A tyrosine on a loop of the target, a bacterial metallophosphoesterase, lay surrounded by side chains of a 67-residue minibinder. All structures and outcomes described here were computed rather than measured, and real binding may differ.

Target sequence: MSIFFIADTHFGDERILRYENRPFLSVDKMNSEIIKKWNERVKDDDSVYLLGDVGDEAFLKDLSGKKFLVKGNHDTKSNEHYRCAGFLEVYDLPVIFQNFWLLSHEPLYVCQNMPYANIFGHVHANPIYKDFSEQSFCVSVERINYTPFSFDEIKRVIAEEKSK

Starting binder: RRIRYAYAYDKKGNRVGFLALDDDSDPIKDEDGKYRFLVLVTDEKGNRKELFQVIDAEDFDDLEIYE

A model of the two together, with the target as the first chain:
């Protein structure tokens, strides 16, 4: 069992193609490519935390693994609706994961002297934001090649950055 | 004793947490000059929690505070 993170899939959202210059010829191609990359990496007993802005939740039935939603600003349906669509849990607040990782849609502030790190989405490819720091890691699809990103790799990146 | 919280935003407009204020609406500092900062979270089971952090003056200067 492995754990993965991803954010801002925006399934079915044609406008995101133009806003973020996503490298797909159509929304249908975007959806199918993300599904393909997800299922190539994620197995049925793996867990994926989707850190908001899922888009059309009807696509969840095509995605492998146990799925968890941390709601973003565009995830406006009820928690029950998202659970019925296939999320095992739906959170309307940031999640403290394993007593260390703050999982959120929008970036959170983490003090350098406190034992927390933030995994977040929302900012897409905006160059004002770094991909990661000593205590943060962005998993917006534009930054992670449109596929769920490994928790083990995030932990390694953060540990290496802190050792500098 | 009464502690109030103000919304804290980064310079890009994201709401990143809450800052504790004293009775005069000034940010509360500890004995080391650090500010008390609050993040509202849930645990993996969905139980709501308050996470308290302490930030120094350098981190505070990067925040915008609104009551």
């Amino acid at each position: 069992m492995s754990i993965f993170f991803i954010a801002d899939t925006h399934f079915g959202d044609e406008r995101i193609l133009r806003y973020e210059n996503r490298p797909f010829l159509s929304v249908d191609k975007m959806n199918s490519e993300i599904i393909k990359k997800w299922n190539e990496r994620v197995k049925d007993d793996d867990s994926v935390y989707l850190l908001g802005d899922v888009g059309d939740e009807a696509f969840l039935k095509d995605l492998s693994g146990k799925k968890f939603l941390v709601k973003g600003n565009h995830d406006t349906k009820s928690n029950e609706h998202y659970r019925c669509a296939g999320f095992l849990e739906v959170y309307d607040l940031p999640v403290i994961f394993q007593n260390f990782w703050l999982l959120s849609h929008e970036p959170l502030y983490v003090c350098q002297n406190m034992p927390y790190a933030n995994i977040f989405g929302h900012v897409h490819a905006n160059p004002i934001y770094k991909d990661f720091s000593e205590q943060s890691f962005c998993v917006s699809v534009e930054r992670i090649n449109y596929t769920p990103f490994s928790f083990d790799e995030i932990k390694r990146v953060i540990a290496e950055e802190k050792s500098k | 004793r009464r502690i109030r919280y103000a919304y804290a935003y980064d310079k890009k407009g994201n709401r990143v947490g809450f800052l504790a204020l004293d009775d005069d609406s000034d940010p509360i500092k500890d004995e080391d000059g650090k500010y008390r900062f609050l993040v509202l979270v849930t645990d993996e089971k969905g139980n709501r929690k308050e996470l308290f952090q302490v930030i120094d003056a350098e981190d505070f200067d990067d925040l915008e505070i609104y009551e």

That tyrosine, Tyr109, met binder residues Val16, Phe37, Ile55, Asp59 and Leu63. Elsewhere, the binder's third strand paired with the target backbone at Pro94 and Ile96, and its fourth strand reached from target Asp92 to Cys111. Each round made one or more mutations in the reference, the best binder up to that point.

The first round introduced Thr42Phe/Glu44Met. Binder Thr42 made the backbone pairing and rested against target Tyr91, Leu93 and Val95, while Glu44, in the following loop, touched target Phe97 and hydrogen-bonded with Tyr91 and Gln98. Predicted binding was diminished. The variant could not be placed reliably on the target. A bulky ring may have crowded the paired strands, or methionine may have cost a polar contact, but the two were not tested separately.

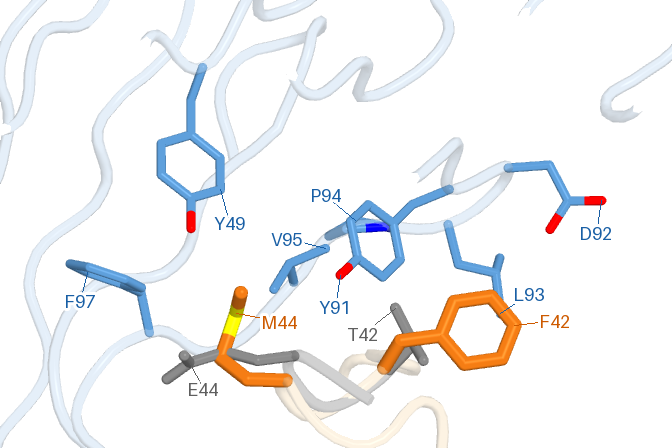
Thr42Phe/Glu44Met near target Tyr91, Leu93, Val95 and Phe97, with old side chains in gray, new ones in orange and target residues in blue. Each close-up shows one of several predicted models, with close polar atoms joined by dashes; some don't hold up in repeat predictions, and the text doesn't count them.

Leu51Asp changed a fourth-strand leucine that lay against target Ile96 and Tyr116. The variant's computed affinity decreased sharply. No dependable binding arrangement emerged, plausibly because a charged group is costly to bury between an aliphatic side chain and an aromatic ring.

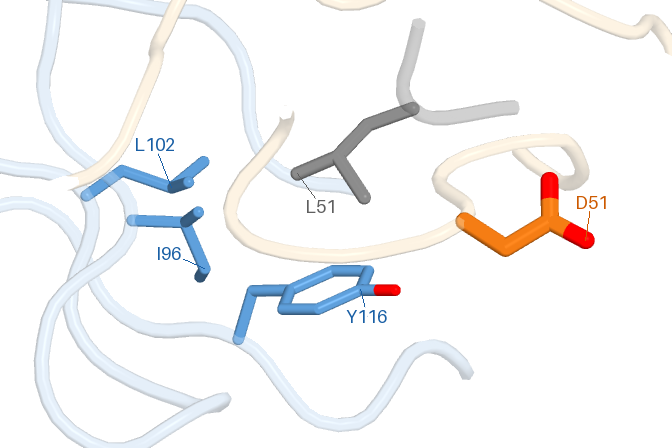
Leu51Asp overlaid on the reference pose, with target Ile96, Leu102 and Tyr116.

Val41Phe enlarged a third-strand residue in contact with target Pro94 and Ile96. When the binder took on this mutation, the predicted result was a loss of binding. Its position on the target became uncertain, suggesting that the ring was too bulky to sit beside the paired backbones.

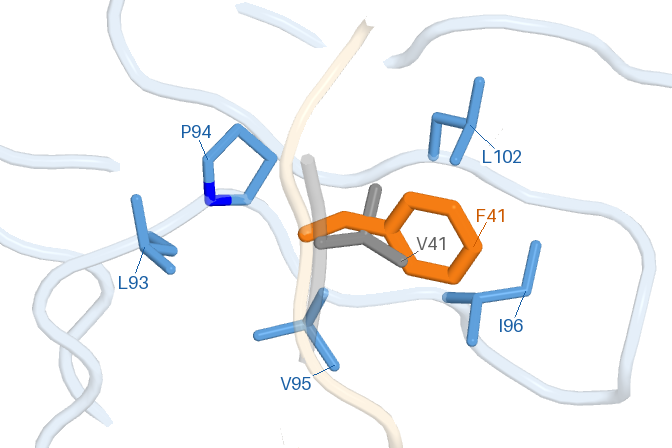
Val41Phe with target Pro94, Ile96 and Leu102.

Asp43Glu lengthened a third-strand side chain that only grazed target Tyr91, Val95 and Ile96. The variant was predicted to lose much of its affinity, and it had no well-defined bound position. Such faint contacts did not explain the loss, though the aspartate may have helped shape the binder's adjoining loop.

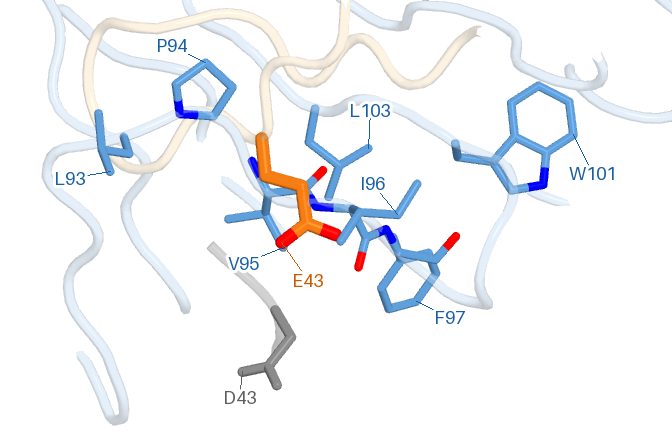
Asp43Glu superimposed on the reference pose, near target Val95, Ile96 and Phe97.

The next round examined Leu51Tyr, returning to the leucine beside target Ile96 and Tyr116. Modelled binding was diminished, though less than with aspartate. The complex was too uncertain for contacts to be read. Tyrosine may have kept some of leucine's nonpolar character while fitting the space poorly.

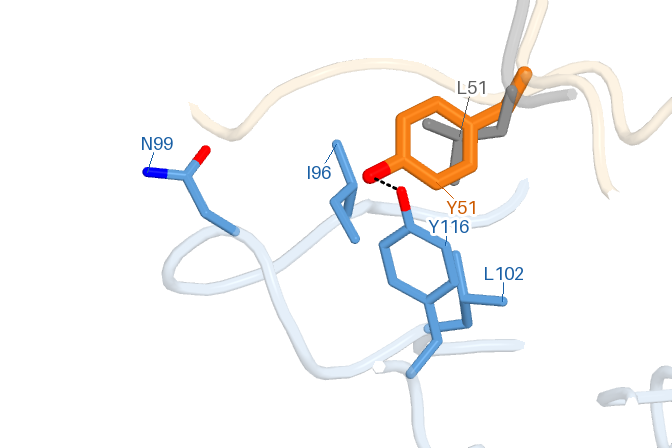
Leu51Tyr with target Ile96, Asn99, Leu102 and Tyr116.

Val41Leu added one carbon to the side chain facing target Pro94 and Ile96. Predicted affinity was roughly maintained, and the reference kept its valine. Leucine preserved both contacts and reached target Leu102, while binder Asn14 and Arg15 gained hydrogen bonds to target His122 and Glu106, respectively. The site apparently accepted a somewhat larger aliphatic group, although the extra contacts brought no clear benefit.

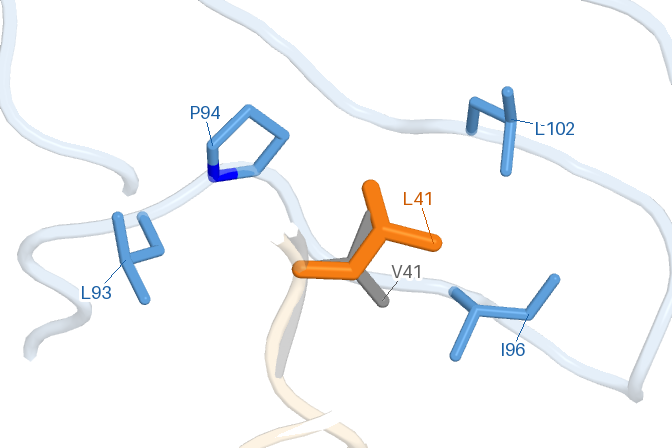
Val41Leu among target Leu93, Pro94, Ile96 and Leu102.

Leu51Asn put a neutral amide where leucine had met target Ile96 and Tyr116. The expected result was a large loss of binding, and no convincing complex formed. Since asparagine fared like aspartate, the loss of nonpolar packing seemed a better explanation than charge alone.

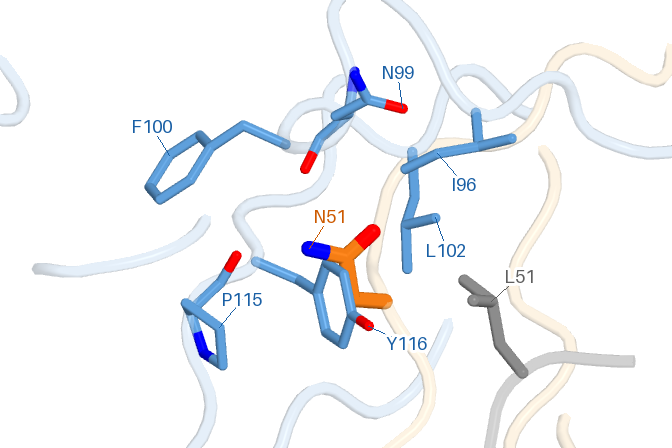
Leu51Asn laid onto the reference pose, with target Ile96, Leu102 and Tyr116.

Lys34Ala/Ile55Met altered a loop lysine that brushed target Asn113 and a fourth-strand isoleucine that leaned on target Tyr109 and Cys111. The variant was predicted to gain substantial affinity and became the reference. Met55 kept both partners, perhaps fitting them better with its flexible, unbranched chain, while Ala34 made no lasting target contact. Binder Leu51 picked up target Leu102, and binder Arg48 lost its salt bridge to target Asp92. This round alone could not divide the credit between the mutations.

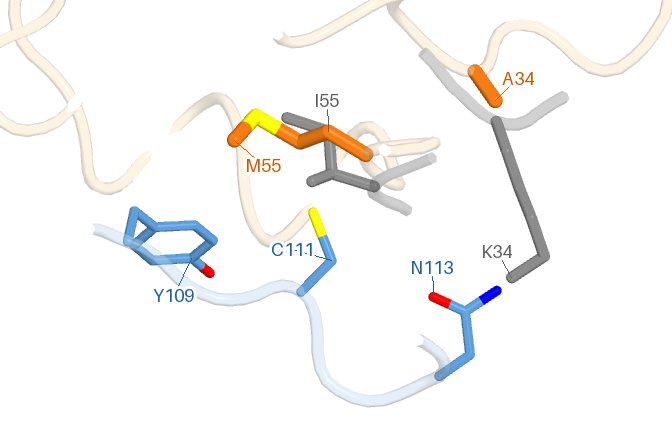
Lys34Ala/Ile55Met with target Tyr109, Cys111 and Asn113.

Met55Ala then trimmed the methionine lying against target Tyr109 and Cys111. Computed binding was diminished. Alanine no longer reached the tyrosine and only skimmed the cysteine. The salt bridge from binder Arg48 returned and binder Asp59 added a backbone hydrogen bond to target Tyr109, but these apparently could not replace the longer side chain's packing.

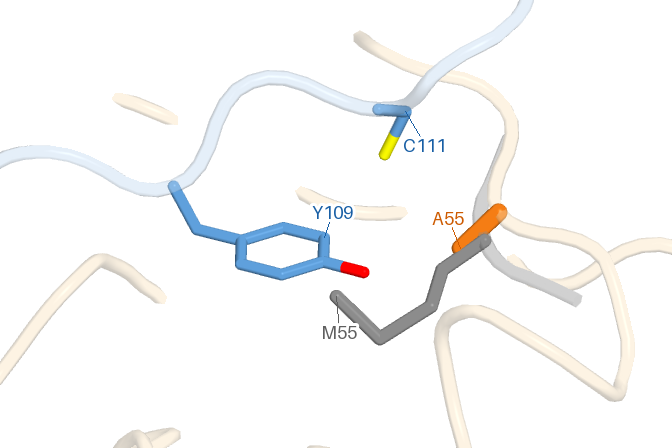
Met55Ala beside target Tyr109 and Cys111.

Gln53Asn shortened a fourth-strand glutamine that hydrogen-bonded to the target backbone at Tyr109 and Cys111 and packed against Cys111 and Met114. Predicted affinity decreased greatly. Asparagine retained only the bond to Tyr109. Binder Val39, Leu51 and Met55 also lost contacts, although Val54 gained one with target Cys111. Glutamine's extra length probably let its amide bridge the target loop.

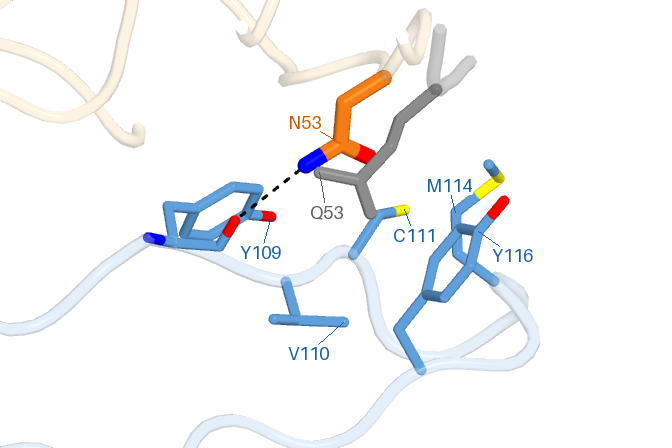
Gln53Asn with target Tyr109, Cys111 and Met114.

Glu44Lys/Asp59Leu replaced two acidic residues: Glu44, which engaged target Tyr91, Phe97 and Gln98, and Asp59, in the binder's helix, which touched and hydrogen-bonded to target Tyr109. With both in place, the modelled result was a severe loss of binding, and the binder's placement was unreliable. Polar contacts may have been lost at either site or at both.

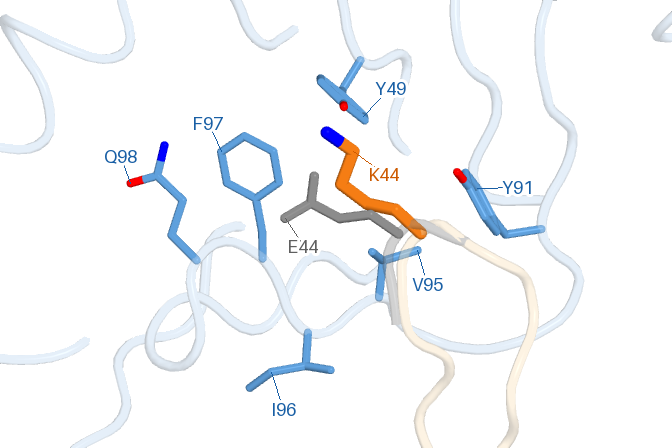
Glu44Lys near target Tyr91, Phe97 and Gln98.

Val41Asn made the side chain against target Pro94 and Ile96 polar. The variant was expected to lose a great deal of affinity. It found no settled position, probably because an amide on this nonpolar patch would give up water without finding good hydrogen-bond partners.

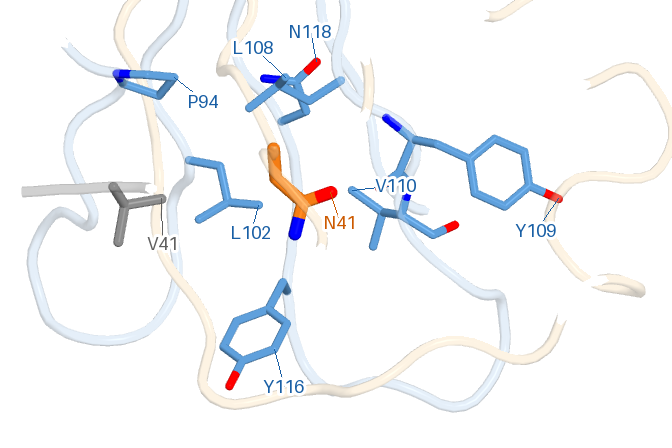
Val41Asn overlaid on the reference pose, with target Pro94, Leu102, Leu108 and Tyr116.

Asp10Gly/Leu40Val was examined next. Binder Asp10, in a loop, had no persistent target contact, and third-strand Leu40 lightly touched target Leu93 and Pro94. Predicted binding was greatly diminished. Both positions remained as peripheral as before, but contacts shifted elsewhere. Binder Arg15 paired with the target backbone at Pro107 and Tyr109, binder Lys12 replaced Asn14 in bonding to target Tyr129, and binder Val16 and Val39 left target Leu108. Glycine may have loosened its loop, though neither mutation was isolated.

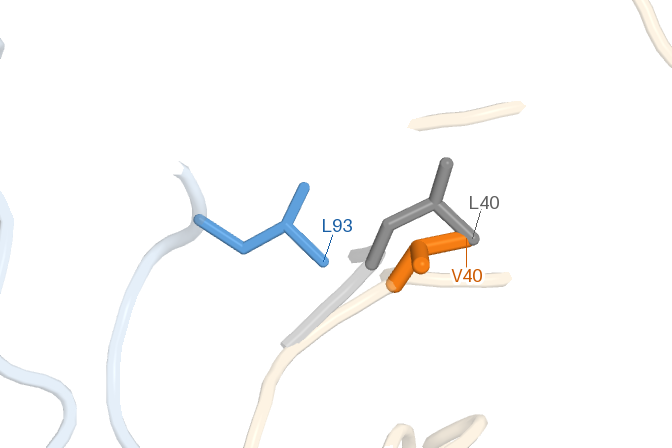
Leu40Val beside target Leu93.

Asp59Asn removed the charge from the helix residue that packed against and hydrogen-bonded to target Tyr109. Computed affinity decreased steeply. Yet asparagine kept both interactions, while binder Val39 lost target Leu108 and binder Arg48 regained its salt bridge. These changes did not account for so large a drop, which hinted that the carboxylate itself mattered.

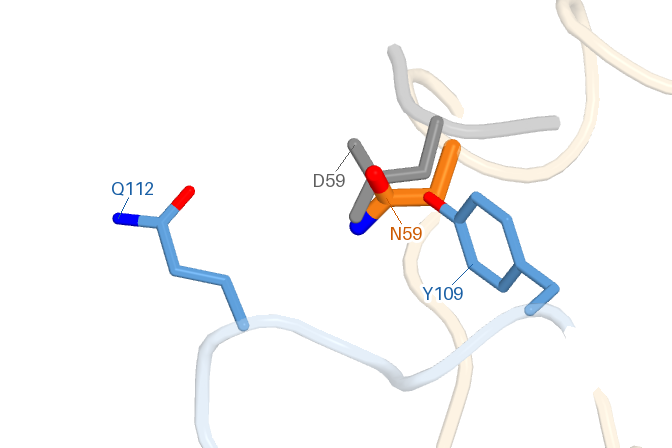
Asp59Asn with target Tyr109 and Gln112.

Val41His/Leu63Ala changed the valine on target Pro94 and Ile96 together with a loop leucine on target Tyr109. The predicted result was a heavy loss of binding, with no trustworthy bound structure. Histidine combined the bulk and polarity that had each fared poorly at position 41, and alanine probably left the tyrosine less covered, so either could have contributed.

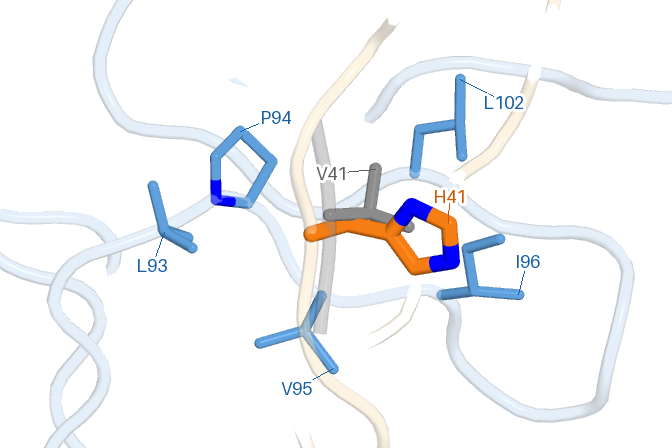
Val41His with target Pro94, Ile96 and Leu102.

Ala34Lys restored the original lysine at a loop position where alanine had no regular target partner. The variant was predicted to gain affinity and became the reference. Lysine likewise held no steady contact, but the salt bridge from binder Arg48 to target Asp92 returned. That bridge had also appeared in weaker variants, so it was at best a partial explanation. With Ile55Met now the only difference from the start, the earlier gain could be assigned to methionine.

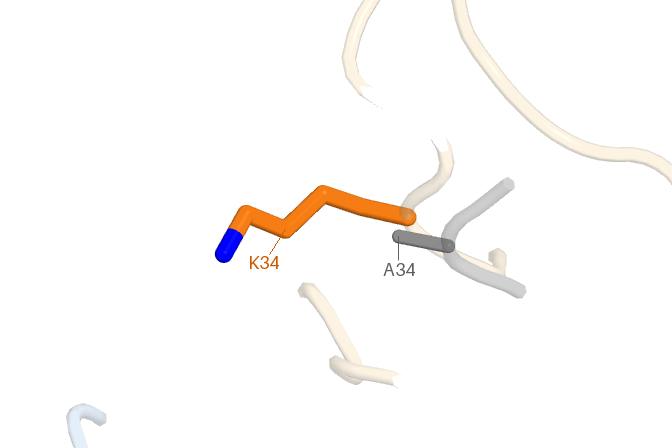
Ala34Lys, with no target residue near enough to be drawn.

Leu40Asp placed a charge on the third strand, where leucine had only glanced off target Leu93 and Pro94. Modelled binding was enhanced, and the mutation was carried forward into the reference. Aspartate settled against target Leu93 but formed no hydrogen bond or salt bridge with the target. A small polar group may have suited this marginal position, though the contacts left the reason unclear.

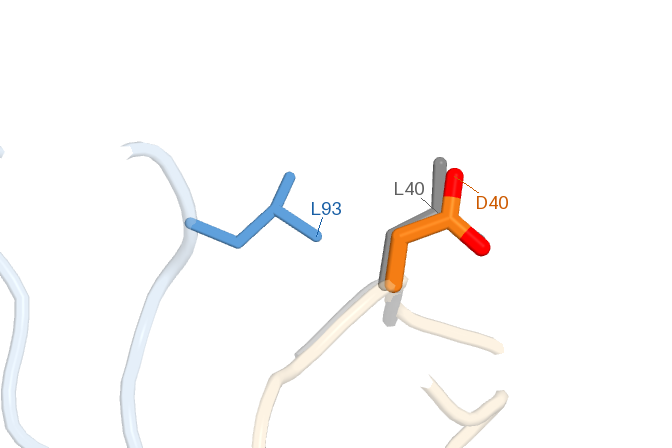
Leu40Asp beside target Leu93.

Arg15Lys/Asp40Trp exchanged a loop arginine in faint contact with target Pro107 and Leu108, along with the aspartate on target Leu93. The variant's predicted affinity decreased. Lys15 formed a salt bridge with target Glu106 and backbone hydrogen bonds with Pro107 and Tyr109, while Trp40 scarcely met target Leu93 and Pro94. Giving up the aspartate may have outweighed the new bonds. However, the same backbone pairing had accompanied the loss with Asp10Gly/Leu40Val, so it may not have been an asset at all.

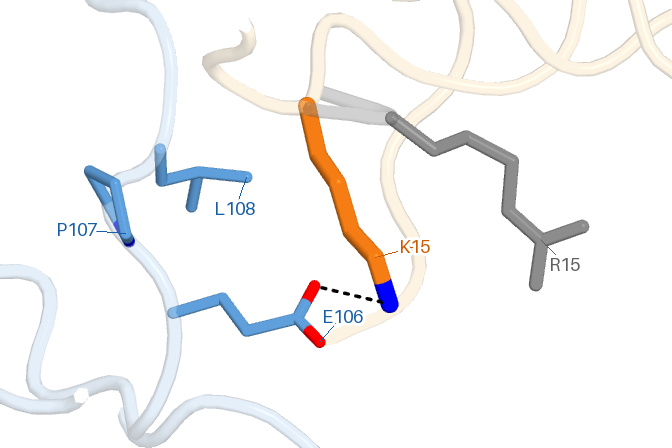
Arg15Lys with target Glu106, Pro107 and Leu108.

The best design overall was Leu40Asp/Ile55Met, which had a confidently modelled interface and was predicted to bind far better than the starting binder.

Final binder: RRIRYAYAYDKKGNRVGFLALDDDSDPIKDEDGKYRFLVDVTDEKGNRKELFQVMDAEDFDDLEIYE

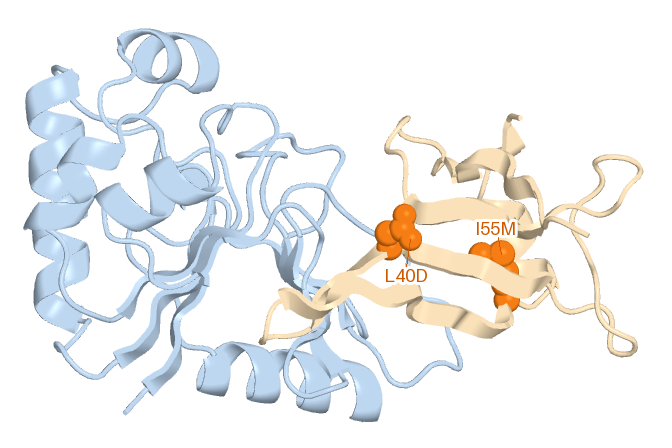
The whole final complex, with the target in pale blue, the binder in pale orange and binder Asp40 and Met55 as orange spheres.

The predictions favored a binder that enclosed target Tyr109 and gripped its loop. In the best design, binder Val16, Phe37, Met55 and Leu63 packed around the ring, Asp59 and Asp62 hydrogen-bonded to the tyrosine, and Glu58 and Asp59 bonded to target Gln112. Methionine was preferred to isoleucine or alanine at position 55. Glutamine at 53 and aspartate at 59 were each strongly preferred to asparagine, despite the close resemblance.

Along the target's strands, the favored designs kept the backbone pairing through binder Thr42 and covered target Pro94, Ile96, Leu102 and Tyr116 with aliphatic side chains: valine or leucine at binder position 41, and leucine at 51. At the margins, the predictions preferred the binder's Lys34, Asp40 and Asp43, for reasons the contacts did not settle. They argued against polar or aromatic residues at 41 and 51, shorter side chains at 53 and 55, a longer one at 43, and removal of the charge at 59.